User: My target is an archaeal cob(I)yrinic acid a,c-diamide adenosyltransferase: MPIYTRMGDTGQTVTLSGKKVYKDDAQVEAYGSVDELNALLGVAISFTSHDDVLALLRKIQKELFLIGAELAMGKTPAKKINPAHISSLEAEIDKIEEELPRLANFLVPGGSKTASLLHLSRTVCRRAERRVVTLSRKSSINPDIIKYLNRLGDLLFVLARYENRKQRIEELVWEGK

My starting design is a 63-residue minibinder: SIEVEILIQAGERFIRNHATPDQARKLERLVRKLKAARGTPAEDEAAQELQVRLYIYLLKYQQ

Computed backbone of the complex, before any changes:
Amino acid sequence: MPIYTRMGDTGQTVTLSGKKVYKDDAQVEAYGSVDELNALLGVAISFTSHDDVLALLRKIQKELFLIGAELAMGKTPAKKINPAHISSLEAEIDKIEEELPRLANFLVPGGSKTASLLHLSRTVCRRAERRVVTLSRKSSINPDIIKYLNRLGDLLFVLARYENRKQRIEELVWEGK
Amino acid sequence: SIEVEILIQAGERFIRNHATPDQARKLERLVRKLKAARGTPAEDEAAQELQVRLYIYLLKYQQ
Repeated sequence: MPIYTRMGDTGQTVTLSGKKVYKDDAQVEAYGSVDELNALLGVAISFTSHDDVLALLRKIQKELFLIGAELAMGKTPAKKINPAHISSLEAEIDKIEEELPRLANFLVPGGSKTASLLHLSRTVCRRAERRVVTLSRKSSINPDIIKYLNRLGDLLFVLARYENRKQRIEELVWEGK
Repeated sequence: SIEVEILIQAGERFIRNHATPDQARKLERLVRKLKAARGTPAEDEAAQELQVRLYIYLLKYQQ
């Protein structure tokens, strides 16, 4: 059985409700962007040599599957992303920040391969958040999804800093006076 | 609950119209598990399992 089906060759697809939509429908863009973020975290995982970073990113990947599934279904009987998931992200941010020097200036994204991928993941996370915001203007969406993605962007920033610190790579500071 | 019934219908529709034979076998098992779990403490976990699996297969279908 070939991997290709040609069902999408007209720029259309089906939703789980059975409705035919264009592939740029706000719902498809939302969970597709979450899927893209999740895949990028998998790339970052493949480069990290730190077990704590790997474990945290794997946990986030599972939560992103929950988010994507919720976005694809619309309404869900399963447990949703909720304030406890967001508080868990905040706890990780606080823990990591205790180990980081205070930052007075804007960072140039980069450093180690893992840190660079985490900075890229941060920007992809911000785009996924924007796609979910777009969907939320057209449909009733669990507001904790946007809060989670917003907080995840913050976590990915500090985690990129953490990776550089653990690898003893000095971060570039923007001094554009 | 109406949301569980909607999820079951989504699963059954995907099986009929889009699933490969292997996907259909897995989804049929998960649909049966959820139907058996309705009204019990196991319902939420069974629903989550089906919903996430459907999402994964939907992503593959839309590639």

How does it sit?

Reply: Every structure and binding outcome here is computed, not measured. The binder's first helix lies against target Leu16, Met73 and the loop around Pro77. Its third helix covers target Tyr31, Phe65 and Ala69, and its tail reaches target Met7, Thr13 and Val14.

User: Binder Leu54 touches target Leu16, Ile56 touches target Phe65, and Gln62 hydrogen-bonds to target Thr13, Val14 and Tyr31. Do p.Leu54Phe, p.Ile56Leu and p.Gln62Glu together strengthen or weaken binding?

Reply: They are predicted to weaken it. Both hydrophobic replacements keep their partners, but Glu62 disengages and the pose shifts. Losing the tail's anchor may contribute.

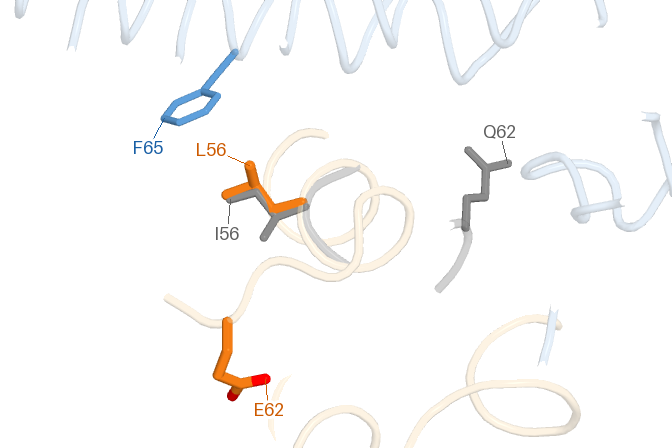
Mutations p.Gln62Glu and p.Ile56Leu with target Phe65, the old binder overlaid on the new pose (old side chains gray, new orange, target blue). Dashes in these pictures mark polar contacts in a single prediction; only those that persist from model to model count as bonds in the text.

User: Binder Leu7 touches target Met73 and Pro77, Thr20 meets target Met1, and Val52 grazes target Phe65, Leu66 and Ala69. Do p.Leu7Phe, p.Thr20Val and p.Val52Ile tighten the hold?

Reply: Seemingly not; the predicted grip loosens. Phe7 adds target Thr76 and Ile52 settles against target Leu66, but binder Gln51 loses target Met73. Extra bulk may displace neighbours.

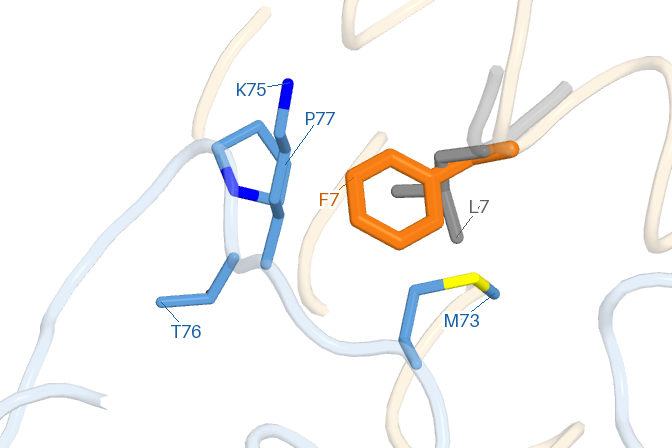
Mutation p.Leu7Phe with target Met73, Thr76 and Pro77.

User: Binder Arg13 hydrogen-bonds to the target backbone at Leu16 and Ser17. Is a candidate with p.Arg13Leu, p.Leu54Gly and p.Ile56Phe worse than the running best?

Reply: Yes, it is predicted to be far worse, with no reliable placement. Leucine cannot make those side-chain bonds, and glycine may destabilize the helix.

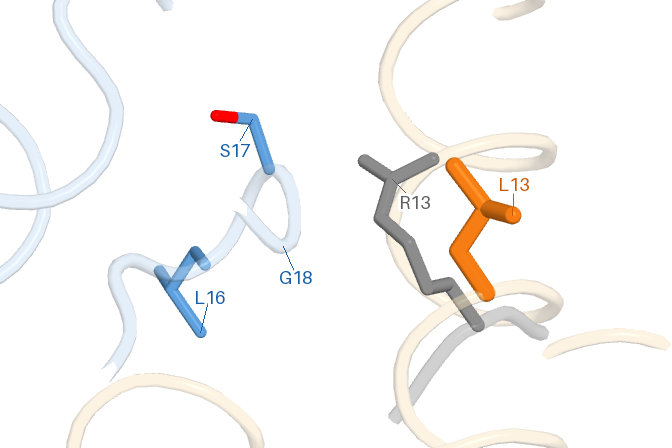
Mutation p.Arg13Leu with target Leu16, Ser17 and Gly18.

User: Binder Ala10 touches target Leu16 and Met73. Binder Tyr55 nestles among target Tyr31, Phe65, Gly68, Ala69 and Ala72, hydrogen-bonding to Tyr31's backbone. Evaluate p.Ala10Val with p.Tyr55Phe.

Reply: Predicted affinity decreases. Both keep their packing partners, but phenylalanine lacks the bonding hydroxyl, a plausible cause.

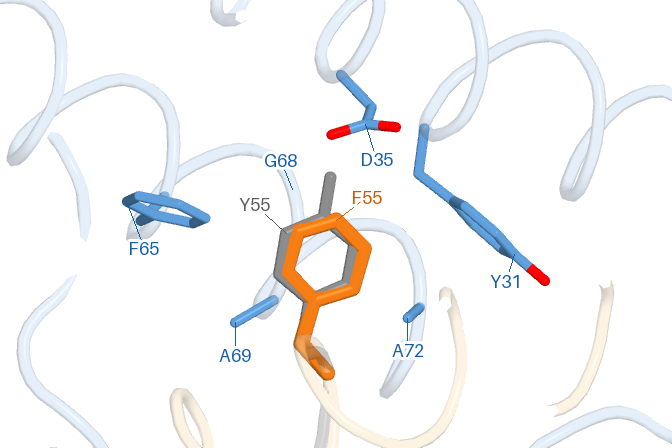
Mutation p.Tyr55Phe with target Tyr31, Phe65 and Ala69.

User: Binder Leu58 rests against target Leu16 and Tyr31. Do p.Leu7Val and p.Leu58Trp strengthen or weaken binding?

Reply: They are predicted to weaken it. Trp58 adds target Thr15, but Val7 only grazes target Met73, and the first helix loses contact with target Pro77, perhaps outweighing that gain.

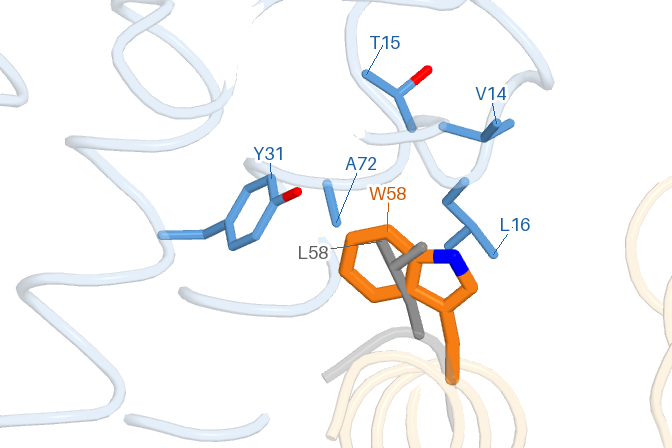
Mutation p.Leu58Trp with target Thr15, Leu16 and Tyr31.

User: Binder Ala47 touches target Pro77 and Ala78, while Gln51 touches target Ala69 and Met73 and hydrogen-bonds to Thr76. Do p.Ala47Tyr, p.Gln51Tyr and p.Val52Leu tighten the hold?

Reply: Seemingly not; the modelled grip loosens greatly, and no dependable pose emerges. The rings may crowd the target's loop.

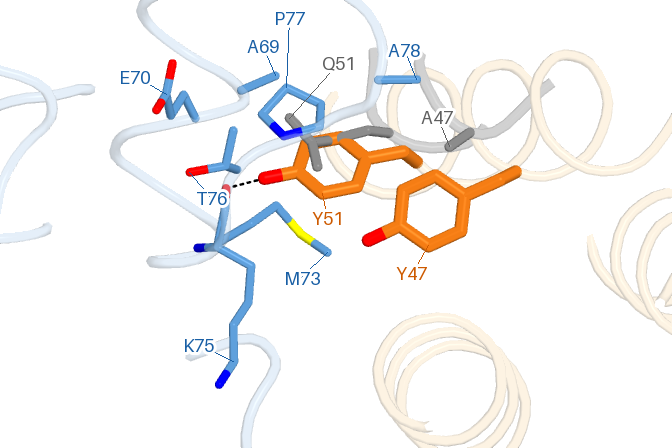
Mutations p.Gln51Tyr and p.Ala47Tyr with target Met73, Thr76 and Pro77.

User: Binder Arg13 and Tyr55 both bond to the target's backbone. Is p.Arg13Trp with p.Tyr55Ile worse than the running best?

Reply: Yes, predicted binding is far worse, and its position is uncertain. Neither replacement is likely to reproduce those bonds.

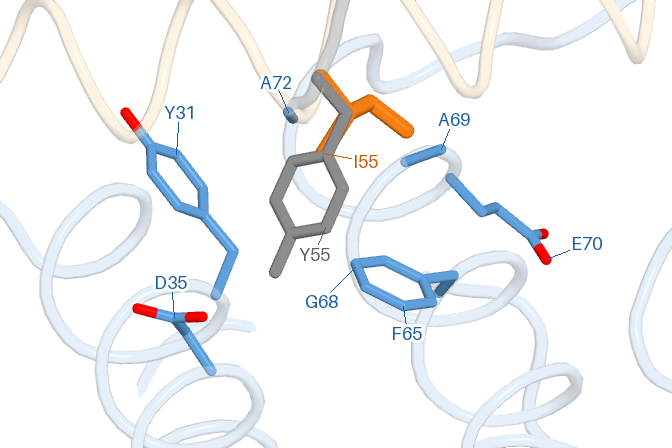
Mutation p.Tyr55Ile, overlaid on the earlier pose, with target Tyr31 and Phe65.

User: Binder Gln48 touches target Leu66. Evaluate p.Gln48Ile alongside p.Ala10Ile and p.Tyr55Met.

Reply: Computed affinity decreases sharply. Ile10 keeps its partners, Ile48 switches to target Lys79, and Met55 loses target Phe65, Ala72 and the bond to Tyr31. A flexible chain probably replaces the ring poorly.

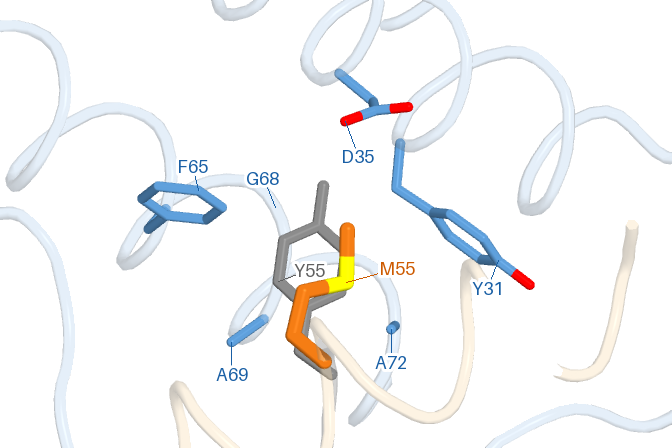
Mutation p.Tyr55Met with target Tyr31, Phe65 and Ala72.

User: Binder Arg38 has no lasting target contact. Does p.Arg38Met, with p.Gln48Glu beside target Leu66, strengthen or weaken binding?

Reply: The pair is predicted to strengthen it greatly, and both mutations enter the running best. Glu48 keeps target Leu66 and adds Lys79, while the first helix gains target Ala78. Met38 stays off the interface. An acid near lysine plausibly helps, though neither mutation is tested alone.

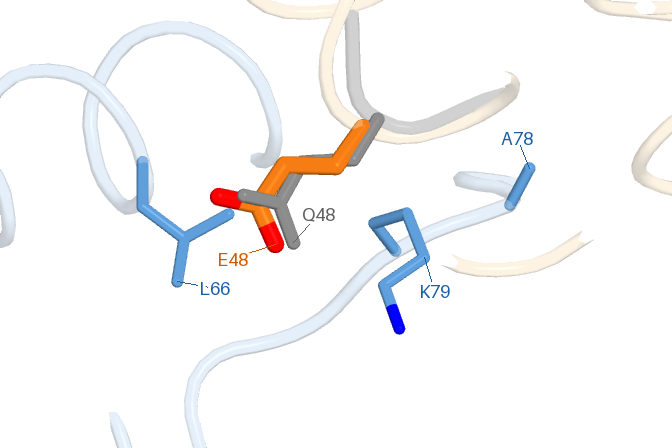
Mutation p.Gln48Glu with target Leu66, Ala78 and Lys79.

User: Binder Tyr61, beside the hydrogen-bonding Gln62, touches target Met7 and Val14. Do p.Tyr61Leu and p.Gln62Asn tighten the hold?

Reply: Seemingly not; the predicted grip is much looser. Leu61 retains only target Met7, and Asn62 only the bond to target Thr13. Losing tail contacts without compensation may be responsible.

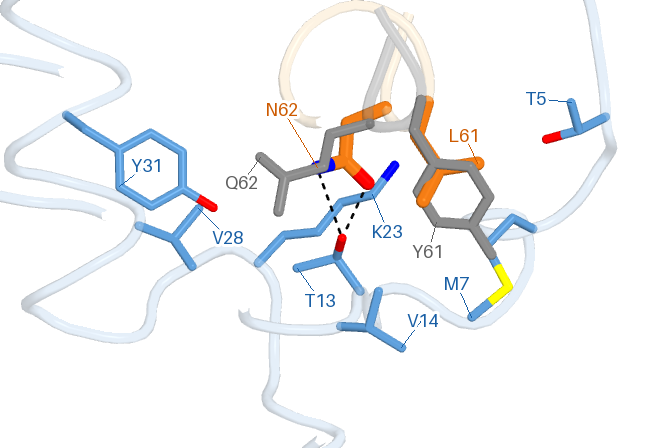
Mutations p.Gln62Asn and p.Tyr61Leu with target Met7, Thr13 and Tyr31.

User: Binder Ala47 now touches target Lys79, and Gln51 bonds to the target backbone at Ala78 and Lys79. Is p.Ala47Trp with p.Gln51Tyr worse than the running best?

Reply: Yes, it is expected to bind far worse, with no trustworthy pose. Again, large rings may not fit beside this loop.

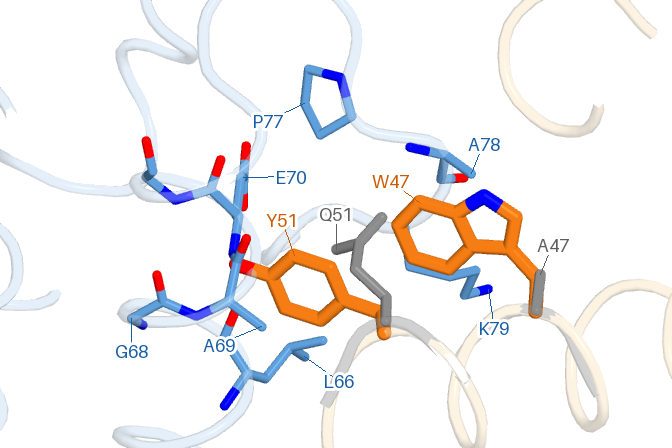
Mutations p.Gln51Tyr and p.Ala47Trp, overlaid on the earlier pose, with target Ala78 and Lys79.

User: Binder Glu3 touches target Thr76, Pro77 and Ala78, and Phe14 brushes target Leu16. Do p.Glu3Asp, p.Phe14Val and p.Gln51Val strengthen or weaken binding?

Reply: They are predicted to weaken it greatly. The pose shifts, Asp3 meets target Lys75 and Pro77, Val14 disengages, and Val51 touches only target Ala78. Losing glutamine's hydrogen bonds probably contributes.

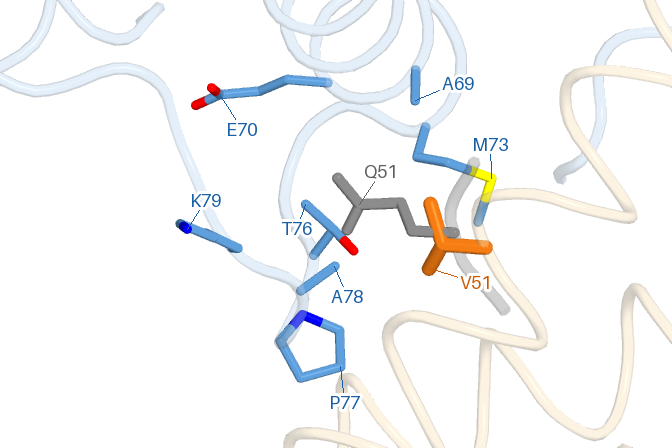
Mutation p.Gln51Val with target Met73, Ala78 and Lys79.

User: Does p.Glu3Asp tighten the hold when paired with p.Leu58Met, at the leucine touching target Leu16 and Tyr31?

Reply: Seemingly not; the computed grip loosens greatly. Asp3 keeps only target Ala78, while Met58 retains its partners and adds target Ala72. The contacts do not explain so large a drop.

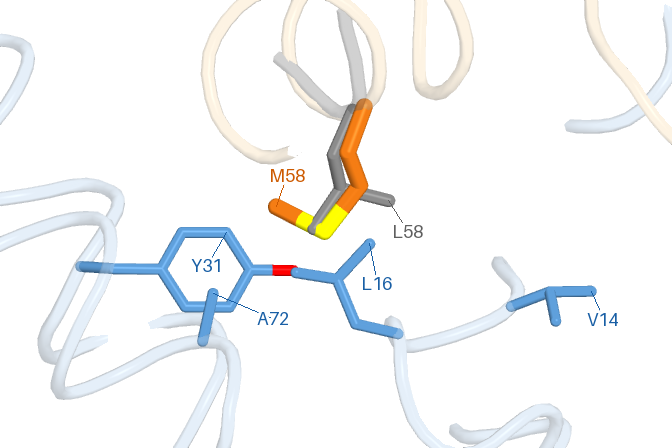
Mutation p.Leu58Met with target Leu16, Tyr31 and Ala72.

User: Binder Glu3 still lies against the target's loop, and Gln62 bonds to target Thr13, Val14 and Tyr31. Is p.Glu3Ala with p.Gln62Asp worse than the running best?

Reply: No, predicted binding is equivalent, and the running best stays. Ala3 keeps only target Ala78, and Asp62 only target Thr13. A new salt bridge from binder Glu48 to target Lys79 may compensate.

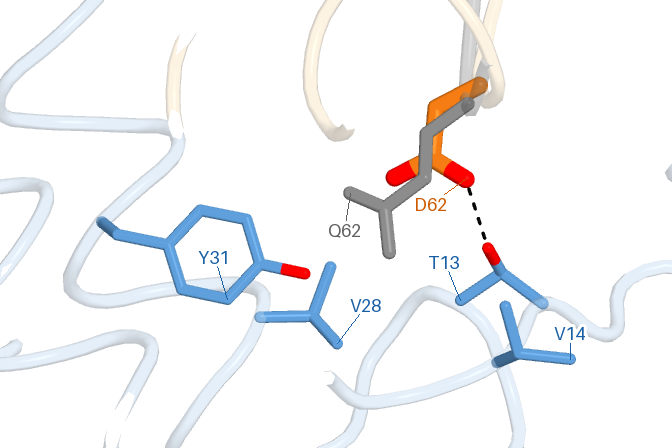
Mutation p.Gln62Asp with target Thr13, Val14 and Tyr31.

User: Binder Arg53 has no stable target partner. Evaluate p.Arg53Gly with p.Tyr61Leu.

Reply: There is no discernible effect on predicted affinity, so neither is adopted. Leu61 keeps target Met7 and loses Val14. The ring seems dispensable, which points toward p.Gln62Asn in the earlier pairing.

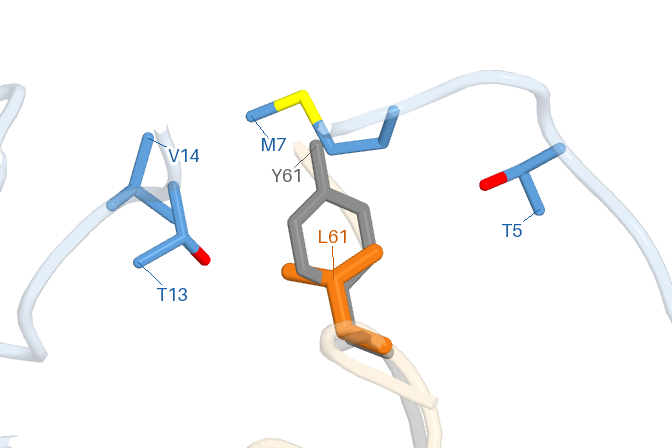
Mutation p.Tyr61Leu with target Met7 and Val14.

User: Do p.Glu3Ala and p.Tyr61Leu strengthen or weaken binding when p.Gln62Pro replaces the tail's bonding glutamine?

Reply: They are predicted to strengthen it, and all three join the running best. Ala3 touches target Ala78, Leu61 and Pro62 touch target Met7, and Pro62's backbone bonds to target Thr13. Binder Gln63 now bonds to target Thr13 and Tyr31, and the Glu48 salt bridge forms. Proline may stiffen the tail so that its neighbour takes over.

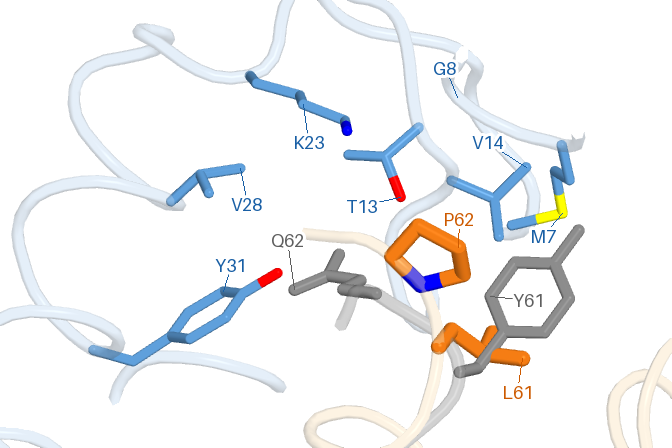
Mutations p.Gln62Pro and p.Tyr61Leu with target Met7, Thr13 and Tyr31.

User: Binder Phe14 and Ala47 graze target Leu16 and Ala78 respectively, while Glu48 pairs with target Lys79. Do p.Phe14His, p.Ala47Gly and p.Glu48Met tighten the hold?

Reply: Seemingly not; the predicted grip is far looser. His14 disengages, Gly47 brushes target Lys79, and Met48 touches that lysine without a salt bridge. The lost charge and a more flexible helix could both matter.

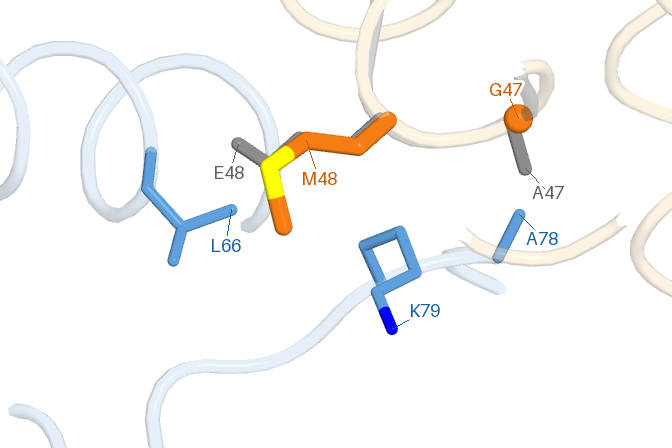
Mutations p.Glu48Met and p.Ala47Gly with target Leu66, Ala78 and Lys79.

User: Binder Ala10 now only skims target Leu16 and Met73, while Tyr55 and Pro62 bond to target Tyr31 and Thr13 respectively. Is combining p.Ala10Val, p.Tyr55Trp and p.Pro62Asn worse than the running best?

Reply: Yes, it is predicted to be worse. Val10 packs more closely, and Trp55 adds target Asp35 and Ala72 but loses the backbone bond. Asn62 bonds to target Thr13, while binder Gln63 stops doing so. Extra packing apparently cannot replace these bonds.

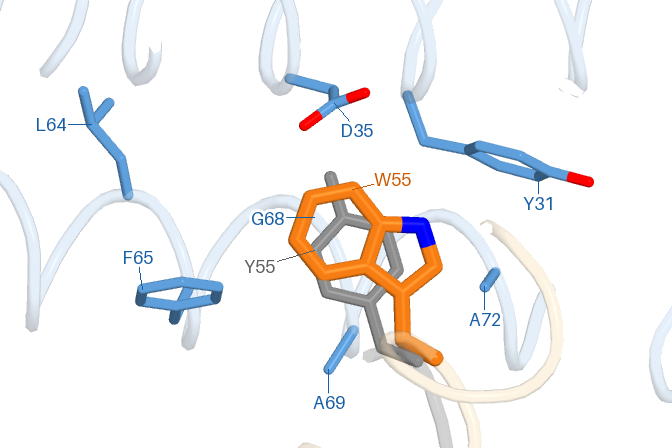
Mutation p.Tyr55Trp with target Tyr31, Asp35 and Ala72.

User: Which candidate is best overall?

Reply: The one carrying p.Glu3Ala, p.Arg38Met, p.Gln48Glu, p.Tyr61Leu and p.Gln62Pro, predicted to bind far better than the start, with a confidently modelled interface: SIAVEILIQAGERFIRNHATPDQARKLERLVRKLKAAMGTPAEDEAAEELQVRLYIYLLKLPQ

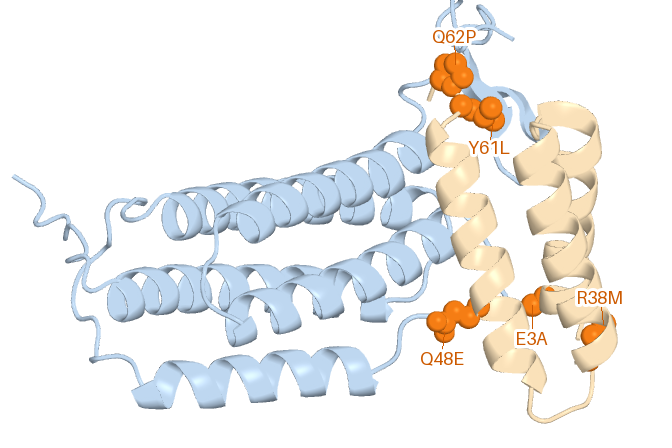
The final complex, target pale blue and binder pale orange, with changed side chains as orange spheres.

User: What does this target want from a binder?

Reply: The mutations come in groups, so individual preferences are inferences. The predictions favor tyrosine at binder position 55, whose ring packs while its hydroxyl reaches target Tyr31's backbone. Around it, aliphatic binder residues Val52, Leu54, Ile56, Leu58 and Leu59 cover target Leu16, Tyr31, Phe65 and Leu66, and binder Leu7 covers target Met73.

At the edges, they favor polar anchors: binder Arg13 and Gln51 for the target's loop backbones, Glu48 for target Lys79, and a Pro62–Gln63 tail for target Thr13 and Tyr31. Binder positions 3 and 61 tolerate alanine and leucine respectively.

They disfavor large rings at binder positions 47 and 51 together, replacing Arg13 or Tyr55, hydrophobic residues at 48, asparagine at 62, and adding bulk at the expense of hydrogen bonds.